Design review of a nanobody against a Bifidobacterium tail assembly chaperone

Target sequence: MAEPDYKPVEIQLDDTPDLPDVHLDVLGMKLDLPNLNSAELPLEVVQAVLLIKSKTVLDDTTAFQATSVFLAYFEHERPNFWAKLKTTDRPIAWINATVKAWAEQSGIDPKSVS

Starting nanobody: QVQLVETGGGLVQAGGSLRLSCAASGRISSGYARAWFRQAPGTEREFVALIFPDGRAYYADSVKGRFVISRDNDKNMAYLQMNSLKSEDTAIYYCGALSFRKGWGGGDDGDDDYWGQGTQVTVSS

Predicted complex (target, then binder):
Amino acid sequence: MAEPDYKPVEIQLDDTPDLPDVHLDVLGMKLDLPNLNSAELPLEVVQAVLLIKSKTVLDDTTAFQATSVFLAYFEHERPNFWAKLKTTDRPIAWINATVKAWAEQSGIDPKSVS
Amino acid sequence: QVQLVETGGGLVQAGGSLRLSCAASGRISSGYARAWFRQAPGTEREFVALIFPDGRAYYADSVKGRFVISRDNDKNMAYLQMNSLKSEDTAIYYCGALSFRKGWGGGDDGDDDYWGQGTQVTVSS
Repeated sequence: MAEPDYKPVEIQLDDTPDLPDVHLDVLGMKLDLPNLNSAELPLEVVQAVLLIKSKTVLDDTTAFQATSVFLAYFEHERPNFWAKLKTTDRPIAWINATVKAWAEQSGIDPKSVS
Repeated sequence: QVQLVETGGGLVQAGGSLRLSCAASGRISSGYARAWFRQAPGTEREFVALIFPDGRAYYADSVKGRFVISRDNDKNMAYLQMNSLKSEDTAIYYCGALSFRKGWGGGDDGDDDYWGQGTQVTVSS
């Protein structure tokens, strides 16, 4: 019986490029966010964005869990924006729309060309 | 198709308590957030409280520590316990069911958000 020819590839990490911040205007507030491809963000935020984008049909459980991550991020890292969200009658839709724009401006939406 | 109805509003003295209830007439997924908003005359509707499917709750700064939102998914109910009421709490209170799928666009937004017709809460001095 022939043995498989194992030739491992040694993995090395390239430097992460210094990517420009994302600048949004949400509810009349200027919101400056790190690029989602940068190393500055908690991994769970990036994972939540990618999970949303991986779904052909977004189910309630995935959407709820992702929004929970985004809200926790804004509550901790952008408390003035979170305070602004609490003045609206649709804070969930505003969180999600903000993250969608954040992802688009970070270049994460592969279908945004044309 | 889905209608939300608030009950429990009324007149109460400052320092008093009220409990609002929100019933739904149809299917609301347990994956929806449940919420309370209020509107006083001459103002825009403002956020009061929000509760996630896992029970995590969020409050406007003006009511934090005085109001408690809760939900009963089996009975399709949401509640707002209002304690230590102030004259500034006088408003029409609306319950809502908010979809976590709203705001993503692309035609897969799921069902719309739902709102009740409101119940008056009046706090006298």

The site is a largely helical face of the target. At the start, the binder's CDR2 covers target F64, L71 and W82. In CDR3, F100 lies on target A63, F64, T67 and I92, R101 forms a salt bridge with target D60, and W104 sits among target I52, L58, F70 and V99. Numbering runs sequentially along each chain, without an antibody scheme. All structures and binding outcomes here are computational predictions, and none has been measured.

The variant G31L/R56Y/A57T is favored over the starting design by the calculation. In CDR1, G31 only grazes the target, whereas L31 packs on target D60 and T61, plausibly covering surface that glycine leaves bare. Binder Y56 just reaches target E75, and T57 makes no steady contact. Binder R45 gains a salt bridge to target D89, while S29 loses its hydrogen bond to target D60. All three mutations carry forward into the parent, the best design so far.

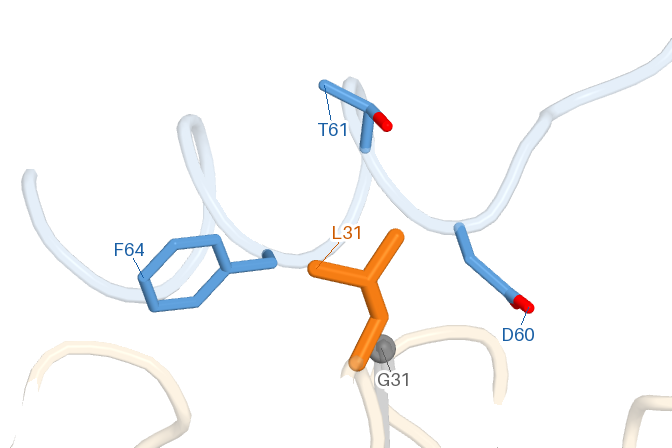
G31L beside target D60, T61 and F64, with the old side chain gray, the new one orange and target residues blue. Dashes in these pictures mark polar contacts in a single prediction; some don't hold up in repeat predictions, and the text doesn't count them.

The calculation strongly disfavors D54N/Y58F/G103V. Binder N54 keeps its packing on target F64, but the pose shifts, and binder residue 58 moves from target L71 and W82 to W82, K86 and P91. V103 packs on target N96 but lacks the glycine's backbone hydrogen bond to target A97. Framework contacts with target K86, T88 and D89 also go, and the parent stays.

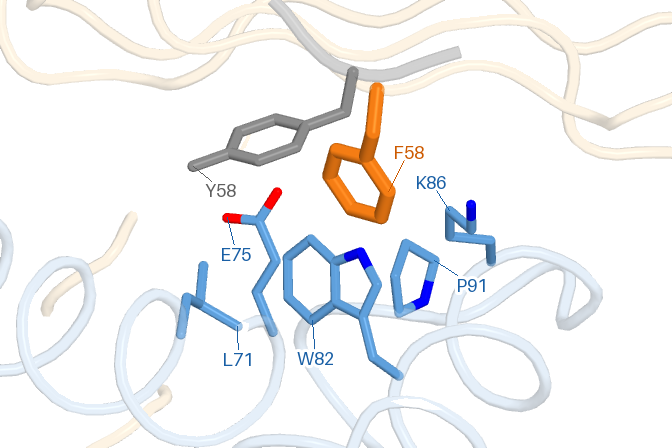
Y58F with target L71, W82, K86 and P91.

Y58L/K102D/G103W is strongly disfavored, and no reliable pose emerges. In the parent, Y58 packs on target L71 and W82, while the backbones of K102 and G103 bond to target N96 and A97. Tryptophan may be too bulky so close to that helix, though the charge reversal and the smaller residue 58 could also matter.

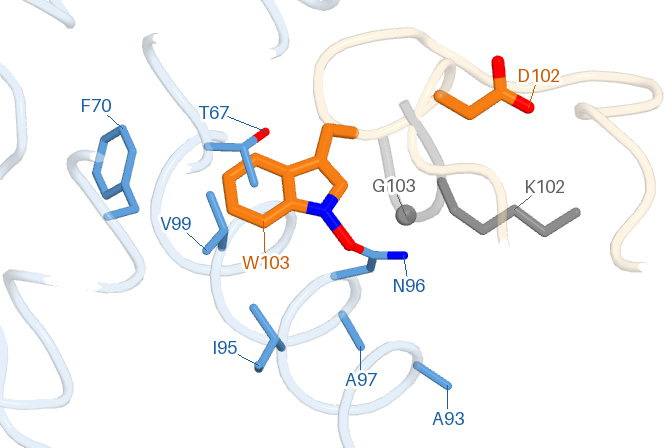
G103W and K102D near target A93, N96 and A97.

For L50P/Y58L/F100Y, the calculation is strongly unfavorable and cannot place the binder with confidence. Proline may distort the strand leading into CDR2, and tyrosine brings a hydroxyl to the mostly nonpolar patch under binder F100. Y58L features in both this loss and the previous one, but never alone.

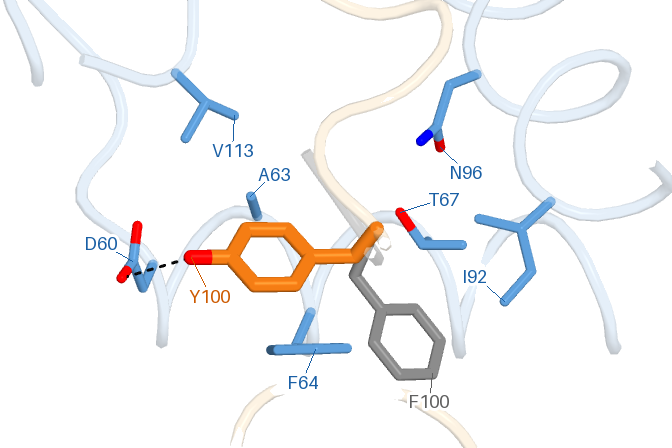
F100Y near target A63, F64, T67 and I92.

Y58F/G103V is strongly disfavored too, with no dependable pose, so the pair does poorly even without D54N. It removes a hydroxyl from the ring on target L71 and W82 and puts a branched side chain on a glycine bonded to target A97. Which change costs more is unresolved.

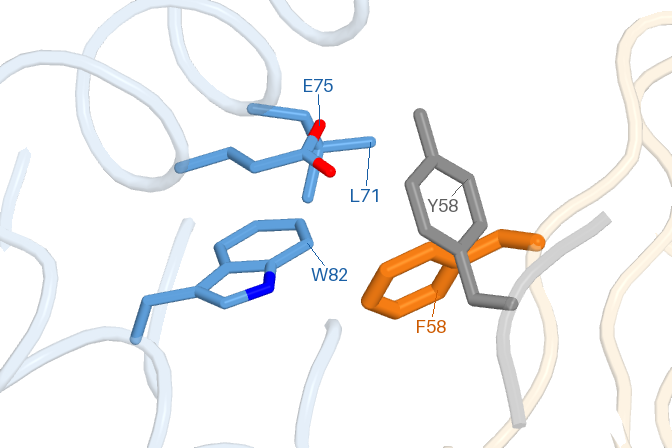
Y58F beside target L71, E75 and W82.

Y58F/F100L/G103V/D112P is favored and becomes the parent. The pose shifts, setting binder F58 on target W82, L85, K86 and P91 and letting L31 reach target F64, although the R45 salt bridge is lost. Binder L100 keeps target A63, F64 and T67 but gives up I92 and the backbone bond to N96, both of which V103 takes over. Since Y58F/G103V alone is disfavored, F100L, D112P or both must make the difference. The smaller leucine may leave room for valine, while P112 has no steady target contact and would have to act indirectly, perhaps through loop shape.

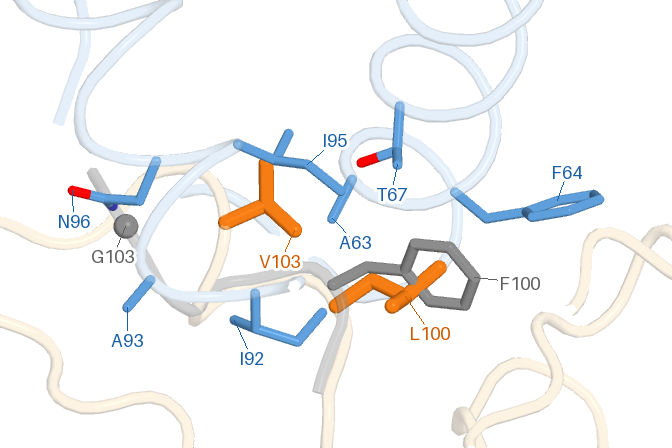
F100L and G103V with target A63, F64, T67, I92 and N96.

The calculation goes strongly against F58E/L98V and finds no trustworthy pose. Glutamate puts a charge where the parent's ring covers target W82, L85 and P91, and nearby target K86 apparently does not compensate. Valine also shortens the side chain that reaches target I92.

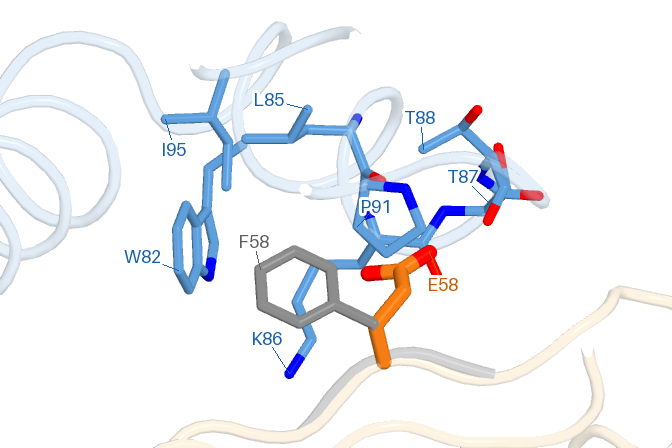
F58E, laid onto the parent's pose, near target W82, L85, K86 and P91.

T57R/R101H/D108N is also strongly disfavored, leaving the pose uncertain. The parent's R101 lies along target L58, D59 and A63 and pairs with D60. Histidine, shorter and mostly neutral, is unlikely to do the same. T57R may also disturb a backbone bond to target K86, while binder D108 has little contact to lose.

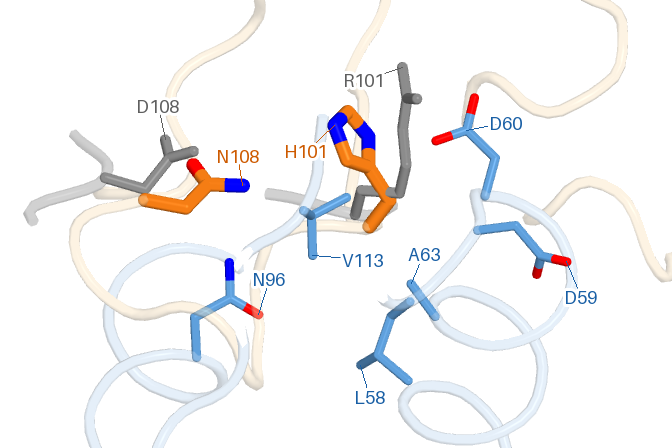
R101H and D108N with target L58, D59, D60, A63 and N96.

The calculation favors Y56F/L98Y, and both mutations join the parent. Binder residue 56 loses its hydrogen bond to target E75 but keeps L71 and W82 and adds A72, suggesting that this patch mainly rewards a nonpolar ring. Y98 packs on target I92 as leucine does. Elsewhere, binder K64 gains a hydrogen bond to the backbone of target K86, and W104 gains one to the backbone of target A63. Neither mutation is tested alone.

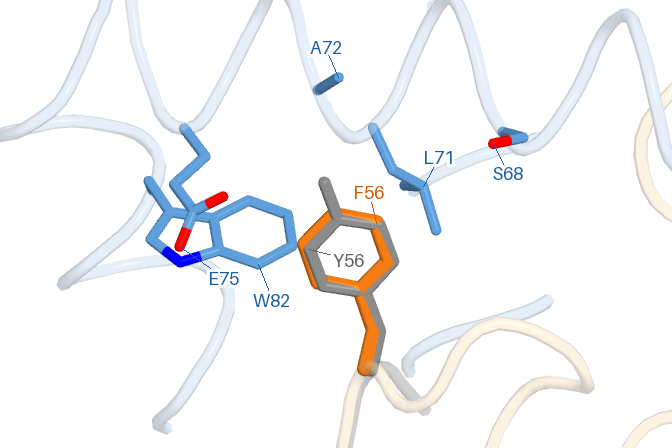
Y56F against target L71, A72, E75 and W82.

L31E/F56Y/Y59M/R101S is strongly disfavored. Binder E31 hydrogen bonds to target T61 but loses F64 and brings a negative charge close to D60. Binder S101 makes no steady contact, so the salt bridge to that same aspartate disappears, and the two changes plausibly compound each other. Binder Y56 still covers target L71 and W82, and M59, like the tyrosine, is marginal to the interface.

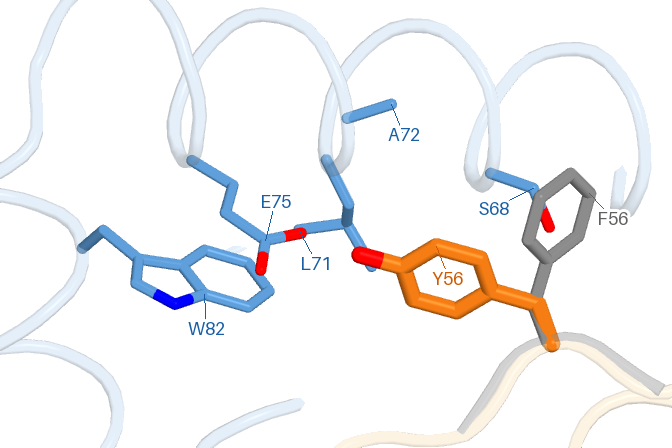
F56Y near target S68, L71, A72 and W82, with the parent laid onto the new pose.

With P53E/F58Y/V103L/W104L, the result is strongly unfavorable and no convincing pose is found. The parent's W104 fills a pocket of target I52, L58, A63, A66, T67, F70 and V99, with hydrogen bonds to A63 and T67. Leucine can match neither its size nor its indole NH. That is a likely cost, but P53E also puts a charge by target F64, and two other interface residues change.

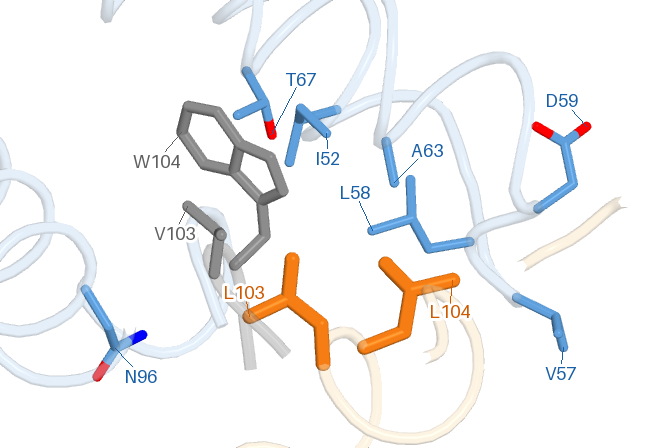
W104L and V103L, laid onto the parent's pose, near target I52, L58, A63, T67 and N96.

The calculation strongly disfavors Y59K/Y98F/R101D/D109F, and the binder has no settled placement. R101D swaps the partner of target D60 for a like charge, which probably repels both target D59 and D60. The other mutations, including one at D109, whose backbone bonds to target R90, cannot be judged separately.

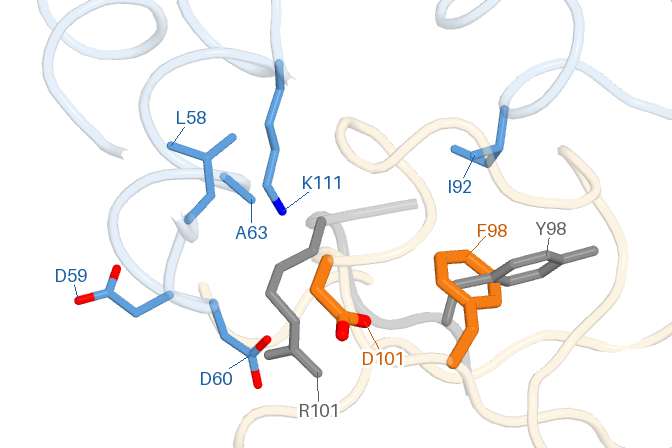
R101D and Y98F with target L58, D59, D60 and I92.

L31T/L50F/F56L/D109W is strongly disfavored. Binder T31 keeps only target D60, and L56 keeps only target W82. Binder D54 also loses its hydrogen bond to target S68, and F58 comes off target W82 and L85. F50 retains target P91 and I92, and W109 reaches target I92 and A93, but this seems not to offset the thinner CDR1 and CDR2 packing.

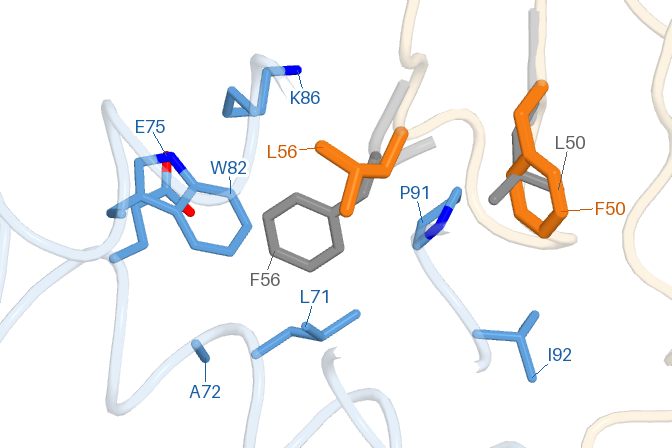
F56L and L50F with target L71, A72, W82, P91 and I92.

L50Y/T57R fares much worse than the parent in the calculation. Binder Y50 keeps target I92 but loses P91, and R57 makes no steady contact, forfeiting the threonine's backbone bond to target K86. Hydrogen bonds from binder K64, S99 and V103 vanish too, suggesting that one or both larger side chains unsettle the wider fit.

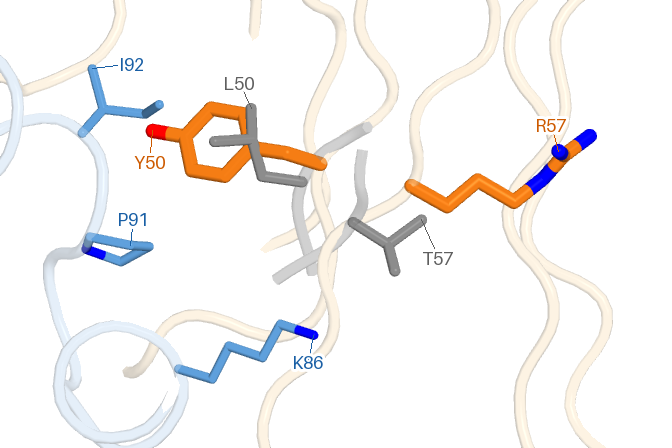
L50Y and T57R near target K86, P91 and I92.

S29Y/Y98Q/G105E/D108V is strongly disfavored and yields no reliable pose. Binder S29 and D108 have no steady contacts in the parent, so suspicion falls on the other two mutations. Glutamine removes the ring on target I92, and glutamate may crowd the turn where G105 bonds to target N96.

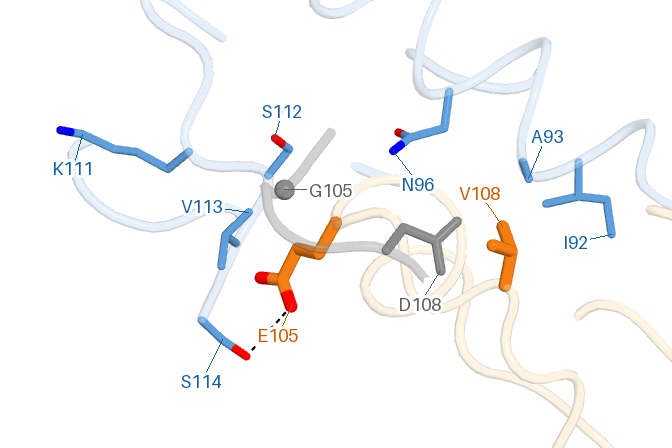
G105E and D108V near target I92, A93, N96 and V113.

The calculation disfavors S29D/L31G/F56D/Y98F, though less severely. Binder D29 lies near target D60 and D56 near target E75, both like-charge pairings. G31 gives up the leucine's packing, and D56 keeps only target W82. Binder D54 loses target F64 and S68, while F98 still packs on target I92.

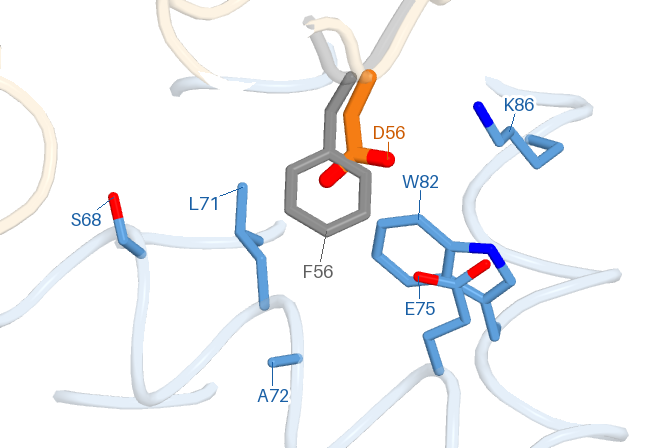
F56D near target L71, A72, E75 and W82.

The best design is therefore the parent that carries G31L/R56F/A57T/Y58F/L98Y/F100L/G103V/D112P relative to the start. The calculation strongly favors it over the starting nanobody and models its interface with confidence.

Final sequence: QVQLVETGGGLVQAGGSLRLSCAASGRISSLYARAWFRQAPGTEREFVALIFPDGFTFYADSVKGRFVISRDNDKNMAYLQMNSLKSEDTAIYYCGAYSLRKVWGGGDDGDPDYWGQGTQVTVSS

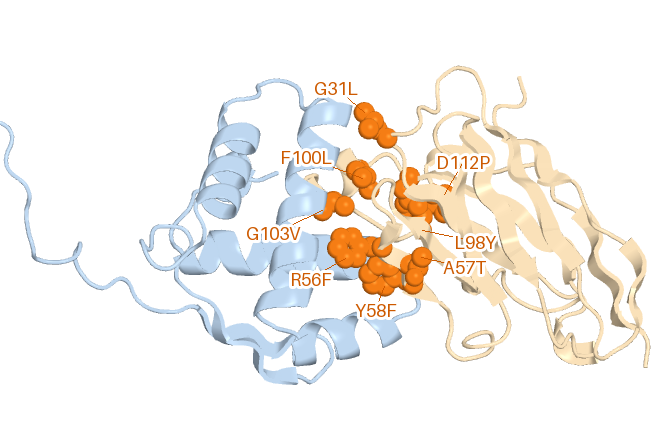
The final complex, with the target pale blue, the binder pale orange and side chains that differ from the start as orange spheres.

For this target, the predictions favor broad nonpolar coverage with a few well-placed polar contacts, although every variant changes several residues at once. On the binder, they favor phenylalanines at 56 and 58 around target W82, leucine at 31 by target T61 and F64, and leucine at 50 on target P91 and I92. In CDR3, they favor tryptophan at 104 for the pocket by target F70, arginine at 101 for target D60, and tyrosine at 98 on target I92. Valine at 103 and phenylalanine at 58 are favored only in the company of L100 and P112.

The predictions argue against acidic residues near target D60 or E75, charge on the W82 patch, and smaller side chains at binder 31, 56 or 104. They also give no support to added bulk at binder 50, 57 or 105, or to anything larger than valine at 103, where backbone hydrogen bonds to target K86 and N96 appear to need a close fit.